# A minibinder against a LuxR family regulator from Rhodopseudomonas

A methionine, its flexible sulfur-bearing side chain set among the leucines and alanines of a helical surface, marked the binding site on the target, a LuxR family transcriptional regulator from Rhodopseudomonas. The binder was a 66-residue protein of three helices.

Target sequence: MPIHDSAAVASDLSRPATPAAFAEAAMLSLRPVFGASRAVLSDRQRGRPGEMHFVNWPSWCQAHYCAEVRARDPIRSWLDREASENGVTRLSELLPATRRAALPRETLLADSGAGFVLIMALREQNRIVGALSLVRDAGHGDFDERDRGLALALLPLLEMAYHGVIARGAATVPLFAGNDPLHALTPRERQVAALAAAGHPNKSIARMLDASPWTIKNHMRAVLDKTGTRNRTELSALIGSQRETARPG

Starting binder sequence: MSEEEARREFEERYFKRLAKRLRKQLRKNGYKKRLSDEEIRRLFQLFVKYGPDAFFEGLDRVLRES

Predicted starting complex, target first:
Amino acid sequence: MPIHDSAAVASDLSRPATPAAFAEAAMLSLRPVFGASRAVLSDRQRGRPGEMHFVNWPSWCQAHYCAEVRARDPIRSWLDREASENGVTRLSELLPATRRAALPRETLLADSGAGFVLIMALREQNRIVGALSLVRDAGHGDFDERDRGLALALLPLLEMAYHGVIARGAATVPLFAGNDPLHALTPRERQVAALAAAGHPNKSIARMLDASPWTIKNHMRAVLDKTGTRNRTELSALIGSQRETARPG
Amino acid sequence: MSEEEARREFEERYFKRLAKRLRKQLRKNGYKKRLSDEEIRRLFQLFVKYGPDAFFEGLDRVLRES
């Protein structure tokens, strides 16, 4: 039973270090359980809405959300007023009957292909410090009462994990000052990261680098893991925040 | 209260909430076996040490064995 031999190392490697990494890990683990394809983690550790981490969304969606949706987002209102008692809701429960009847067409980011949302408020000592929203595509049905009940049952685990993440994030954020976040990448991984940050899909990257799509998928997983980023958008932002780098190639 | 004792009490509150809610959800879905505190604590430790994937794999295994 190898669990004892690897427990300390696996413990360190399996714990997310940032809210963004937490969102990615939670999405990957919860996808098969809830049939969700996308997620949003809303950081609220400062007592007010903070950063949002979009997982598996088209790149335009965050800007569009901020420009067109945020001011009237019923999920934000729910988090501000009502989440403390139950901790789980669905977008359909937060909408007036006419808009509810028009789902998924009238969802918050309709042009994105998203349809239905299950929201879990993450609390620390009865204060909301974050929220995880799981999203099903428009071609699926809404989350049902079984989904809602399971989310409520699992909420303590997610709350405990997120508490650890924000505690570690507060301690570790300055530790990246002066380090090249890409230095842990192999030369091949750097090529993949640069092309992915430039917007090339894995199939195109595979063709450009004369590799199989499987090989590129594995490199992308390693790139995201080593850079602490959860998706191409975050990887692109990381690369853009560093000094201008040489073009891949 | 020592830091160790406070940390243990913090984690124990989450464990108790998990145990109560997980049992209720499983009962509602027709599972006849009531998971013991020890079984749920092992699942809890899998989550703490290895994350959500290990928790769900462990849960699935325990439910198939019942």

That methionine, target M160, touched binder Y14 on helix 1 and binder F44 and F47 on helix 2. The binder's helix 3 lay against target S29, L30, V33, L154 and L157. Each variant was compared with its parent, the best design up to that point. All structures were modeled, so every effect on binding is a prediction rather than a measurement.

1. The mutation P52→L replaced a proline on binder helix 3 that rested against target S29. The variant's predicted affinity came out far ahead of the starting design's, and it became the parent. The binder shifted, and the leucine reached target L30 while keeping S29. Its longer nonpolar side chain probably covered more of this hydrophobic patch, although freeing the backbone from proline may also have mattered.

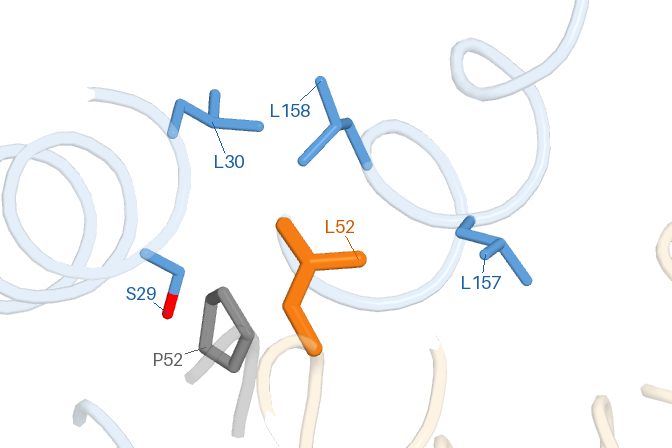
Binder P52→L, with the old side chain in gray, the new one in orange, and target S29, L30, L157 and L158 in blue. In every panel, a dashed line is a polar contact in that particular model; the text follows the consensus of the predictions, so the two can differ.

2. On binder helix 1, Y14→K exchanged a tyrosine that lay across target P156, E159 and M160. The change greatly decreased computed affinity, and the tyrosine was kept. The variant could not be placed reliably on the target, so its contacts were unknown. A slender, charged lysine was presumably a poor substitute for a broad ring against proline and methionine.

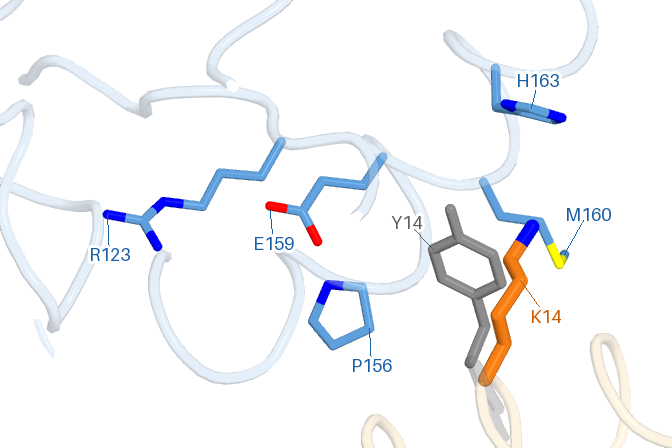
Binder Y14→K laid onto the parent's pose, with target R123, P156, E159, M160 and H163.

3. D53→E lengthened an acidic side chain on binder helix 3 that touched target S29 and formed a hydrogen bond with it. Predicted binding went down, and the parent was retained. In a shifted pose, the glutamate still touched S29 but made no hydrogen bond. The extra methylene group may have carried the carboxylate past the serine hydroxyl.

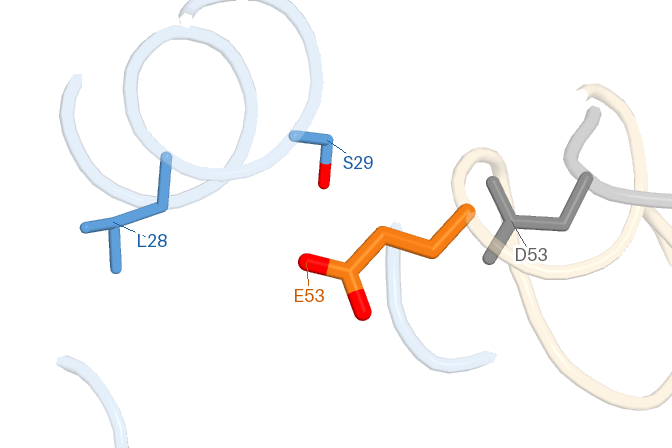
Binder D53→E beside target L28 and S29.

4. F44→Y added a hydroxyl to a ring on binder helix 2 that sat against target L157 and M160. The variant was predicted to bind much less strongly and was set aside. The binder moved, and the tyrosine kept M160 but lost L157. This nonpolar surface probably offered the hydroxyl nothing to replace its hydrogen bonds with water.

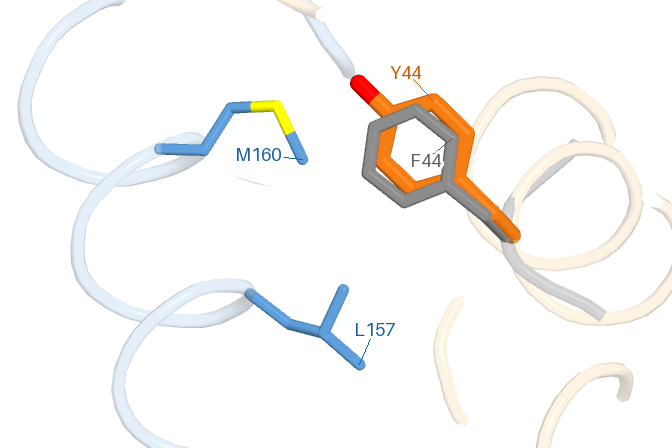
Binder F44→Y with target L157 and M160, the parent laid onto the variant's pose.

5. L18→R put an arginine on binder helix 1 where leucine had contacted target L157. The variant was expected to bind far less tightly than the parent, so the leucine stayed. No dependable model of the complex emerged. The likely difficulty was burying a large, charged group against a target leucine.

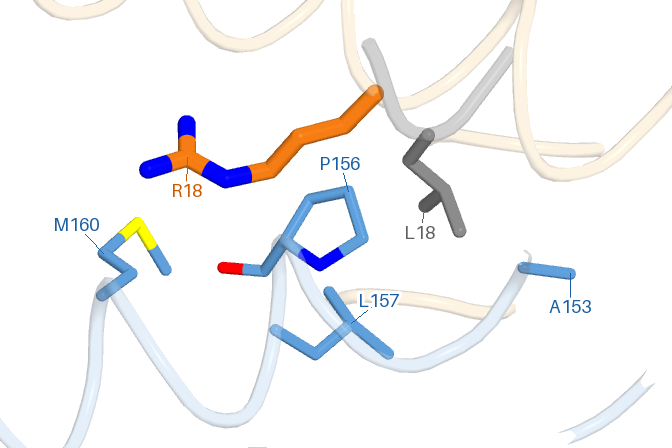
Binder L18→R laid onto the parent's pose, with target A153, P156, L157 and M160.

6. R13→Y replaced an arginine on binder helix 1 that had no consistent contact with the target. Set against the parent, the variant came out ahead in modeled affinity, and the mutation was carried forward with L52. The pose changed, but the tyrosine found no lasting partner either, so the contacts did not explain the gain.

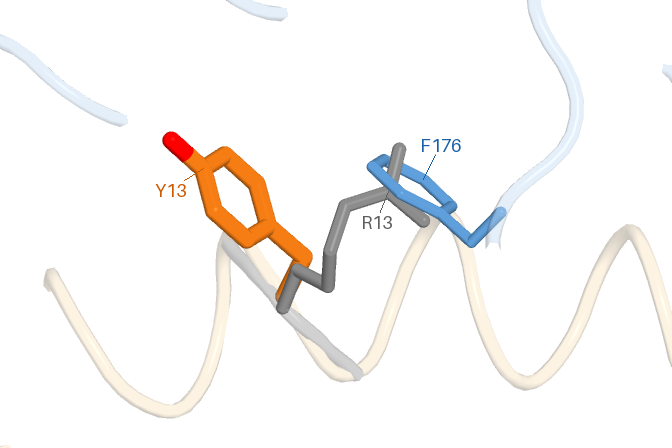
Binder R13→Y with target F176, the parent laid onto the variant's pose.

7. L46→A shortened a leucine on binder helix 2 that made no regular contact with the target. The change did not appreciably alter predicted affinity and was not adopted. Although the binder shifted, the alanine also stayed clear of the target, suggesting that the interface needed little bulk here.

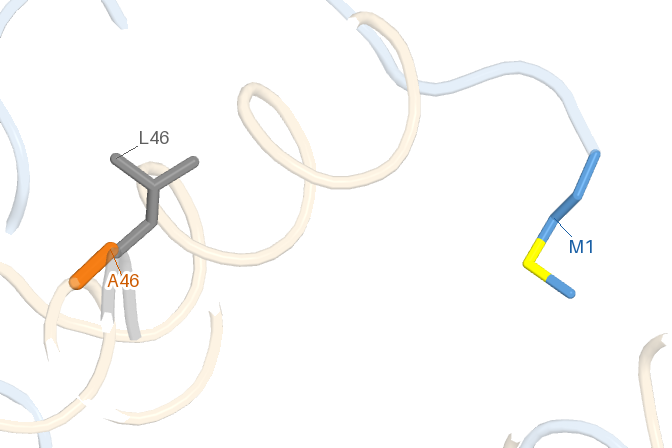
Binder L46→A with target M1.

8. R21→F exchanged an arginine on binder helix 1 that lay along target L152, A153 and P156 and donated a hydrogen bond to the L152 backbone. Computed binding went down, and the parent stood. The phenylalanine kept A153 and P156 but lost L152, while the altered pose brought binder Q25 against target L152 and A153. A rigid, nonpolar ring may have suited this position less well than a flexible chain with a polar tip.

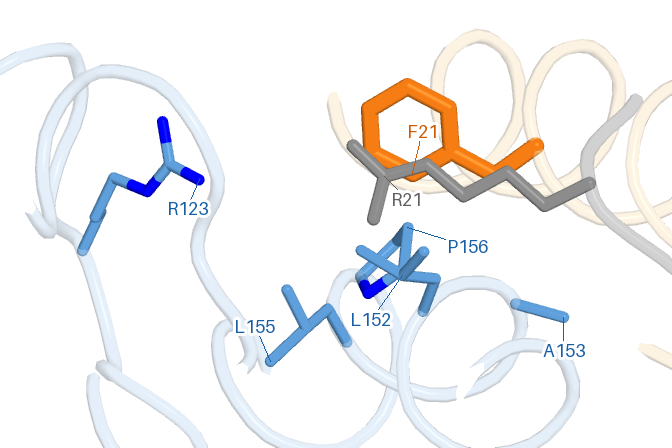
Binder R21→F with target R123, L152, A153, L155 and P156.

9. F44→I substituted a branched aliphatic side chain for the binder ring that touched target L157 and M160. In the prediction, the variant bound much less strongly, and it was dropped. The isoleucine reached only M160, and in the shifted pose binder Q25 met target A153 and binder F47 met target A161. Like tyrosine, isoleucine lost L157, which suggested that the position required phenylalanine's shape as well as its nonpolar character.

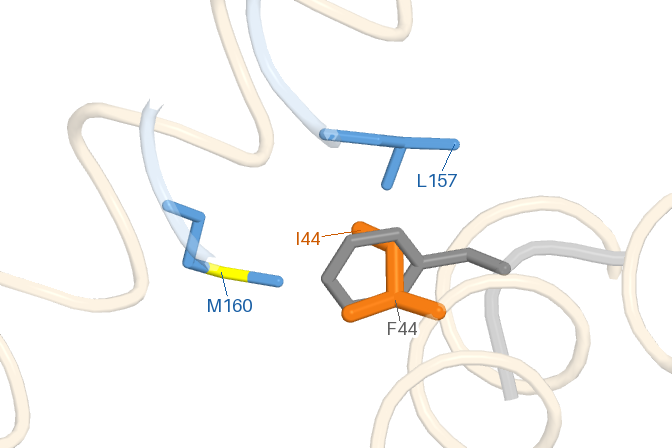
Binder F44→I beside target L157 and M160.

10. Y50→I replaced a tyrosine on binder helix 2 that only grazed target S11. The variant was expected to bind less tightly than the parent and was not kept. The binder moved so that the isoleucine brushed target D12 and binder D53 gained packing against target S29. These small differences did not account for the loss.

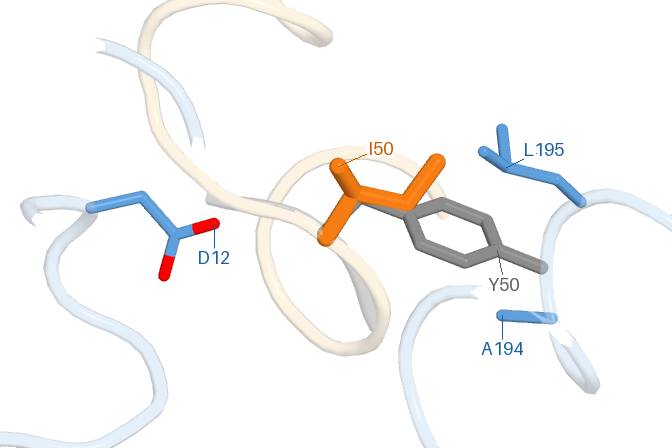
Binder Y50→I with target D12, A194 and L195, the parent laid onto the variant's pose.

11. R21→E reversed the charge of the binder arginine that contacted target L152, A153 and P156 and hydrogen-bonded to the L152 backbone. The variant's predicted affinity came out ahead, and it became the parent, now carrying Y13, E21 and L52. In the new pose, the glutamate kept L152 and A153 without the hydrogen bond, and binder Q25 also reached L152. Binder R21 had lain near target R123 in the starting model, so a negative charge may have suited the neighborhood better. Removing the positive charge with phenylalanine had not been enough.

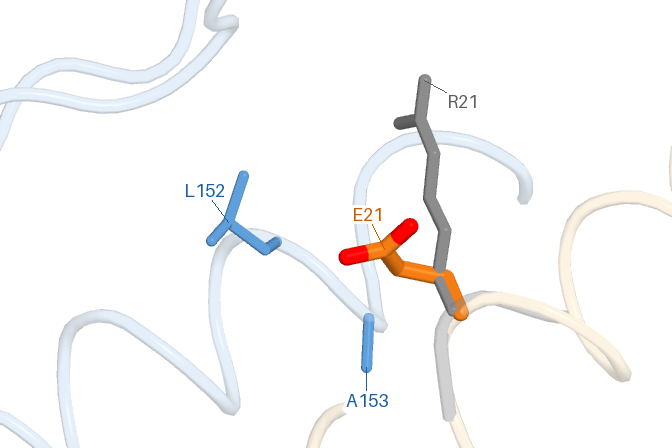
Binder R21→E with target L152 and A153, the parent laid onto the variant's pose.

12. A54→T introduced a small polar side chain on binder helix 3, where alanine had no persistent target contact. The change left computed affinity about the same, and the alanine was retained. The threonine likewise stayed off the target, which probably explained the tolerance, although a shift in pose separated binder F47 from target M160.

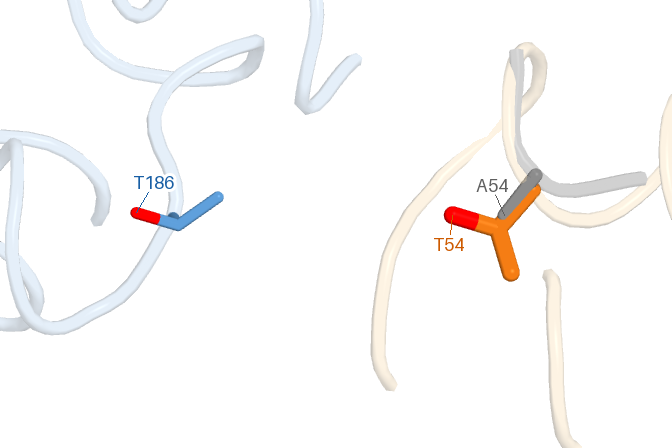
Binder A54→T with target T186.

13. E57→P placed a proline in binder helix 3, replacing a glutamate with no regular partner on the target. Predicted binding stayed roughly level, and the parent was unchanged. In the altered pose the proline touched target L238, binder L46 met target G228, and binder R42 lay against target R230. Repulsion between those arginines, and the loss of the hydrogen bond from binder D53 to target S29, may have offset the added packing.

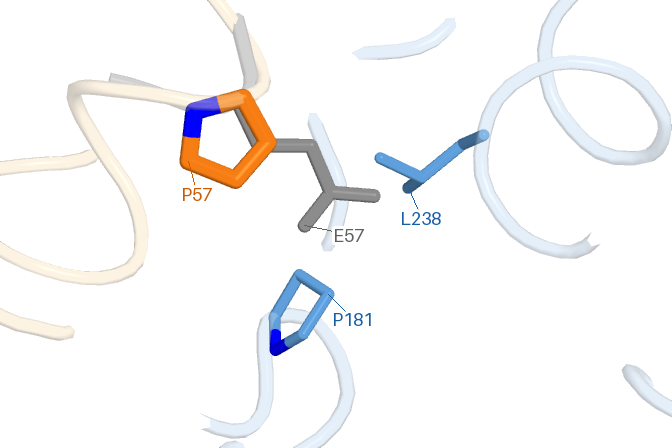
Binder E57→P with target P181 and L238, the parent laid onto the variant's pose.

14. F56→Y added a hydroxyl to a ring on binder helix 3 that nestled among target S29, L30, V33, L150 and L154. The variant was predicted to bind less strongly and was set aside. The binder shifted, leaving the tyrosine with only V33 and L150. A polar group was probably unfavorable in this largely aliphatic patch.

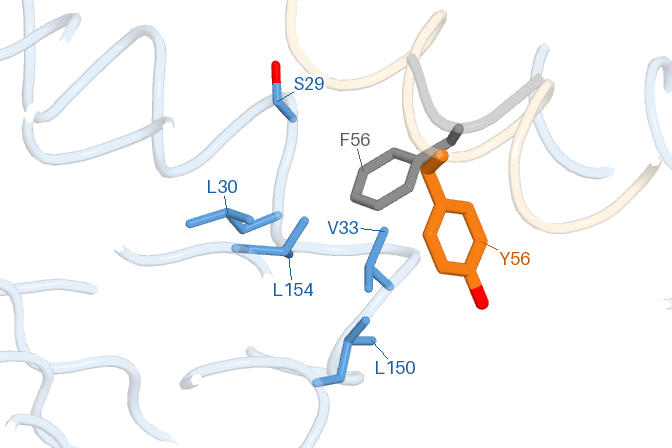
Binder F56→Y among target S29, L30, V33, L150 and L154.

15. F44→I was made again, this time in the parent carrying E21, where the binder's phenylalanine still contacted target L157 and M160. The variant was expected to bind far less tightly, and F44 stayed. The isoleucine only skimmed those two residues. As the pose changed, binder F47 gained target A161, but binder E21 lost target L152 and A153, and binder D53 lost its hydrogen bond to target S29. The ring therefore seemed to help seat the whole binder.

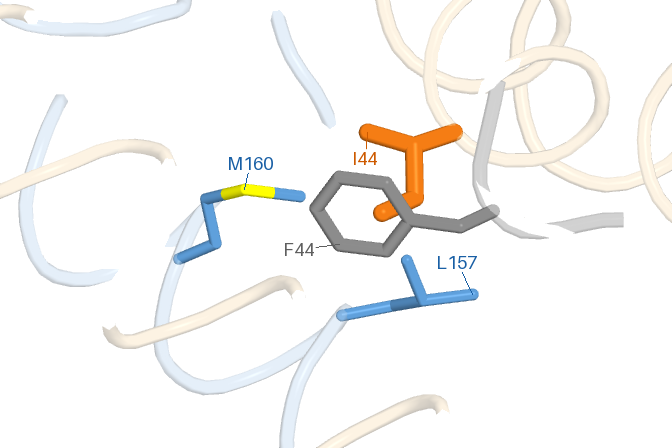
Binder F44→I in the E21 background, with target L157 and M160.

16. K49→R exchanged one basic residue for another on binder helix 2, at a position without sustained target contact. Modeled affinity came out about even with the parent's, and the lysine was kept. The pose moved, but the arginine also remained free of the target. With the charge conserved, the interface probably had little to respond to.

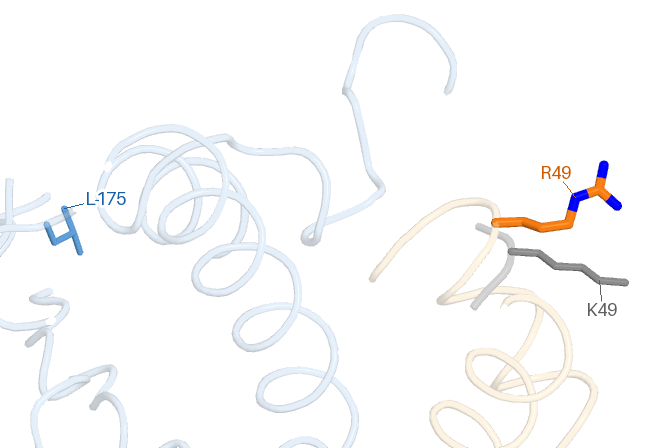
Binder K49→R with target L175.

17. F56→L put a smaller nonpolar side chain in place of the binder ring that touched target S29, L30, V33, L150 and L154. The change made little difference to predicted affinity and was not carried forward. The leucine contacted only L154, and in the shifted pose binder F47 lost target M160. The reduced contacts did not explain the even result, but the comparison with tyrosine suggested that nonpolar character mattered more here than an aromatic ring.

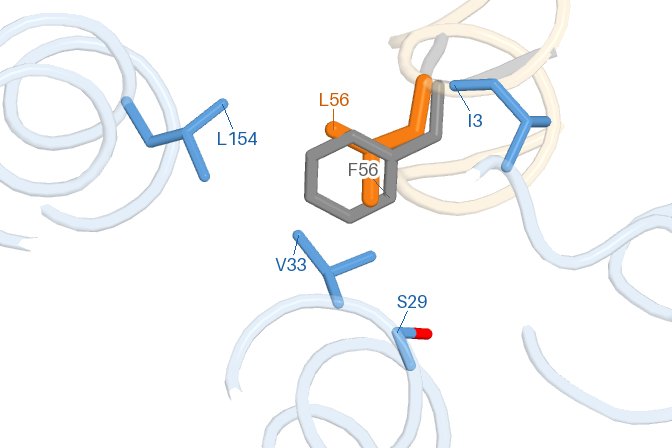
Binder F56→L with target I3, S29, V33 and L154, the parent laid onto the variant's pose.

The best design overall was variant 11, which combined R13→Y/R21→E/P52→L. Its interface was modeled with confidence, and it was predicted to bind far better than the starting design.

Final binder sequence: MSEEEARREFEEYYFKRLAKELRKQLRKNGYKKRLSDEEIRRLFQLFVKYGLDAFFEGLDRVLRES

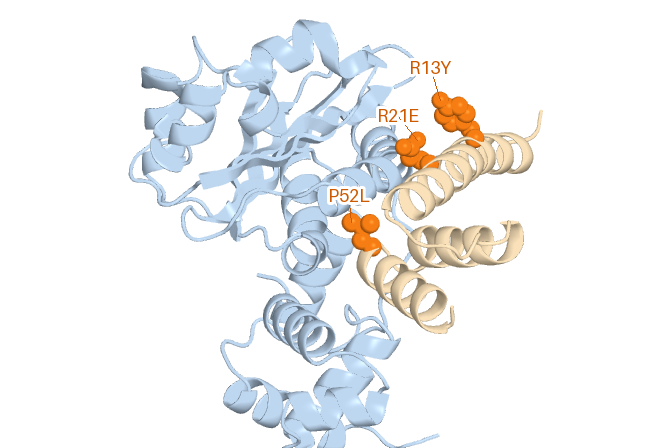
The final complex, with the target in pale blue, the binder in pale orange, and the side chains of R13→Y/R21→E/P52→L as orange spheres.

The predictions favored a binder that covered target P156, L157 and M160 with aromatic and aliphatic side chains, supplied here by binder Y14, L18, F44, F47 and F55. Of the residues tried, tyrosine was strongly preferred at position 14, leucine at 18 and phenylalanine at 44. The adjoining patch around target L30, V33 and L154 favored leucine at binder position 52 and accepted either phenylalanine or leucine at 56.

Around this core, the predictions favored aspartate at binder position 53, within hydrogen-bonding reach of target S29, and glutamate at 21, beside target L152 and A153. Binder R17 formed a salt bridge with target E159 but was never varied. Tyrosines at binder positions 13 and 50 were preferred for reasons the contacts left unclear, while the mutations tried at 46, 49, 54 and 57 mattered little. The changes to avoid in the binder, by these predictions, were a positive charge at 14 or 18, a ring hydroxyl at 44 or 56, isoleucine at 44 or 50, phenylalanine at 21 and a longer acid at 53.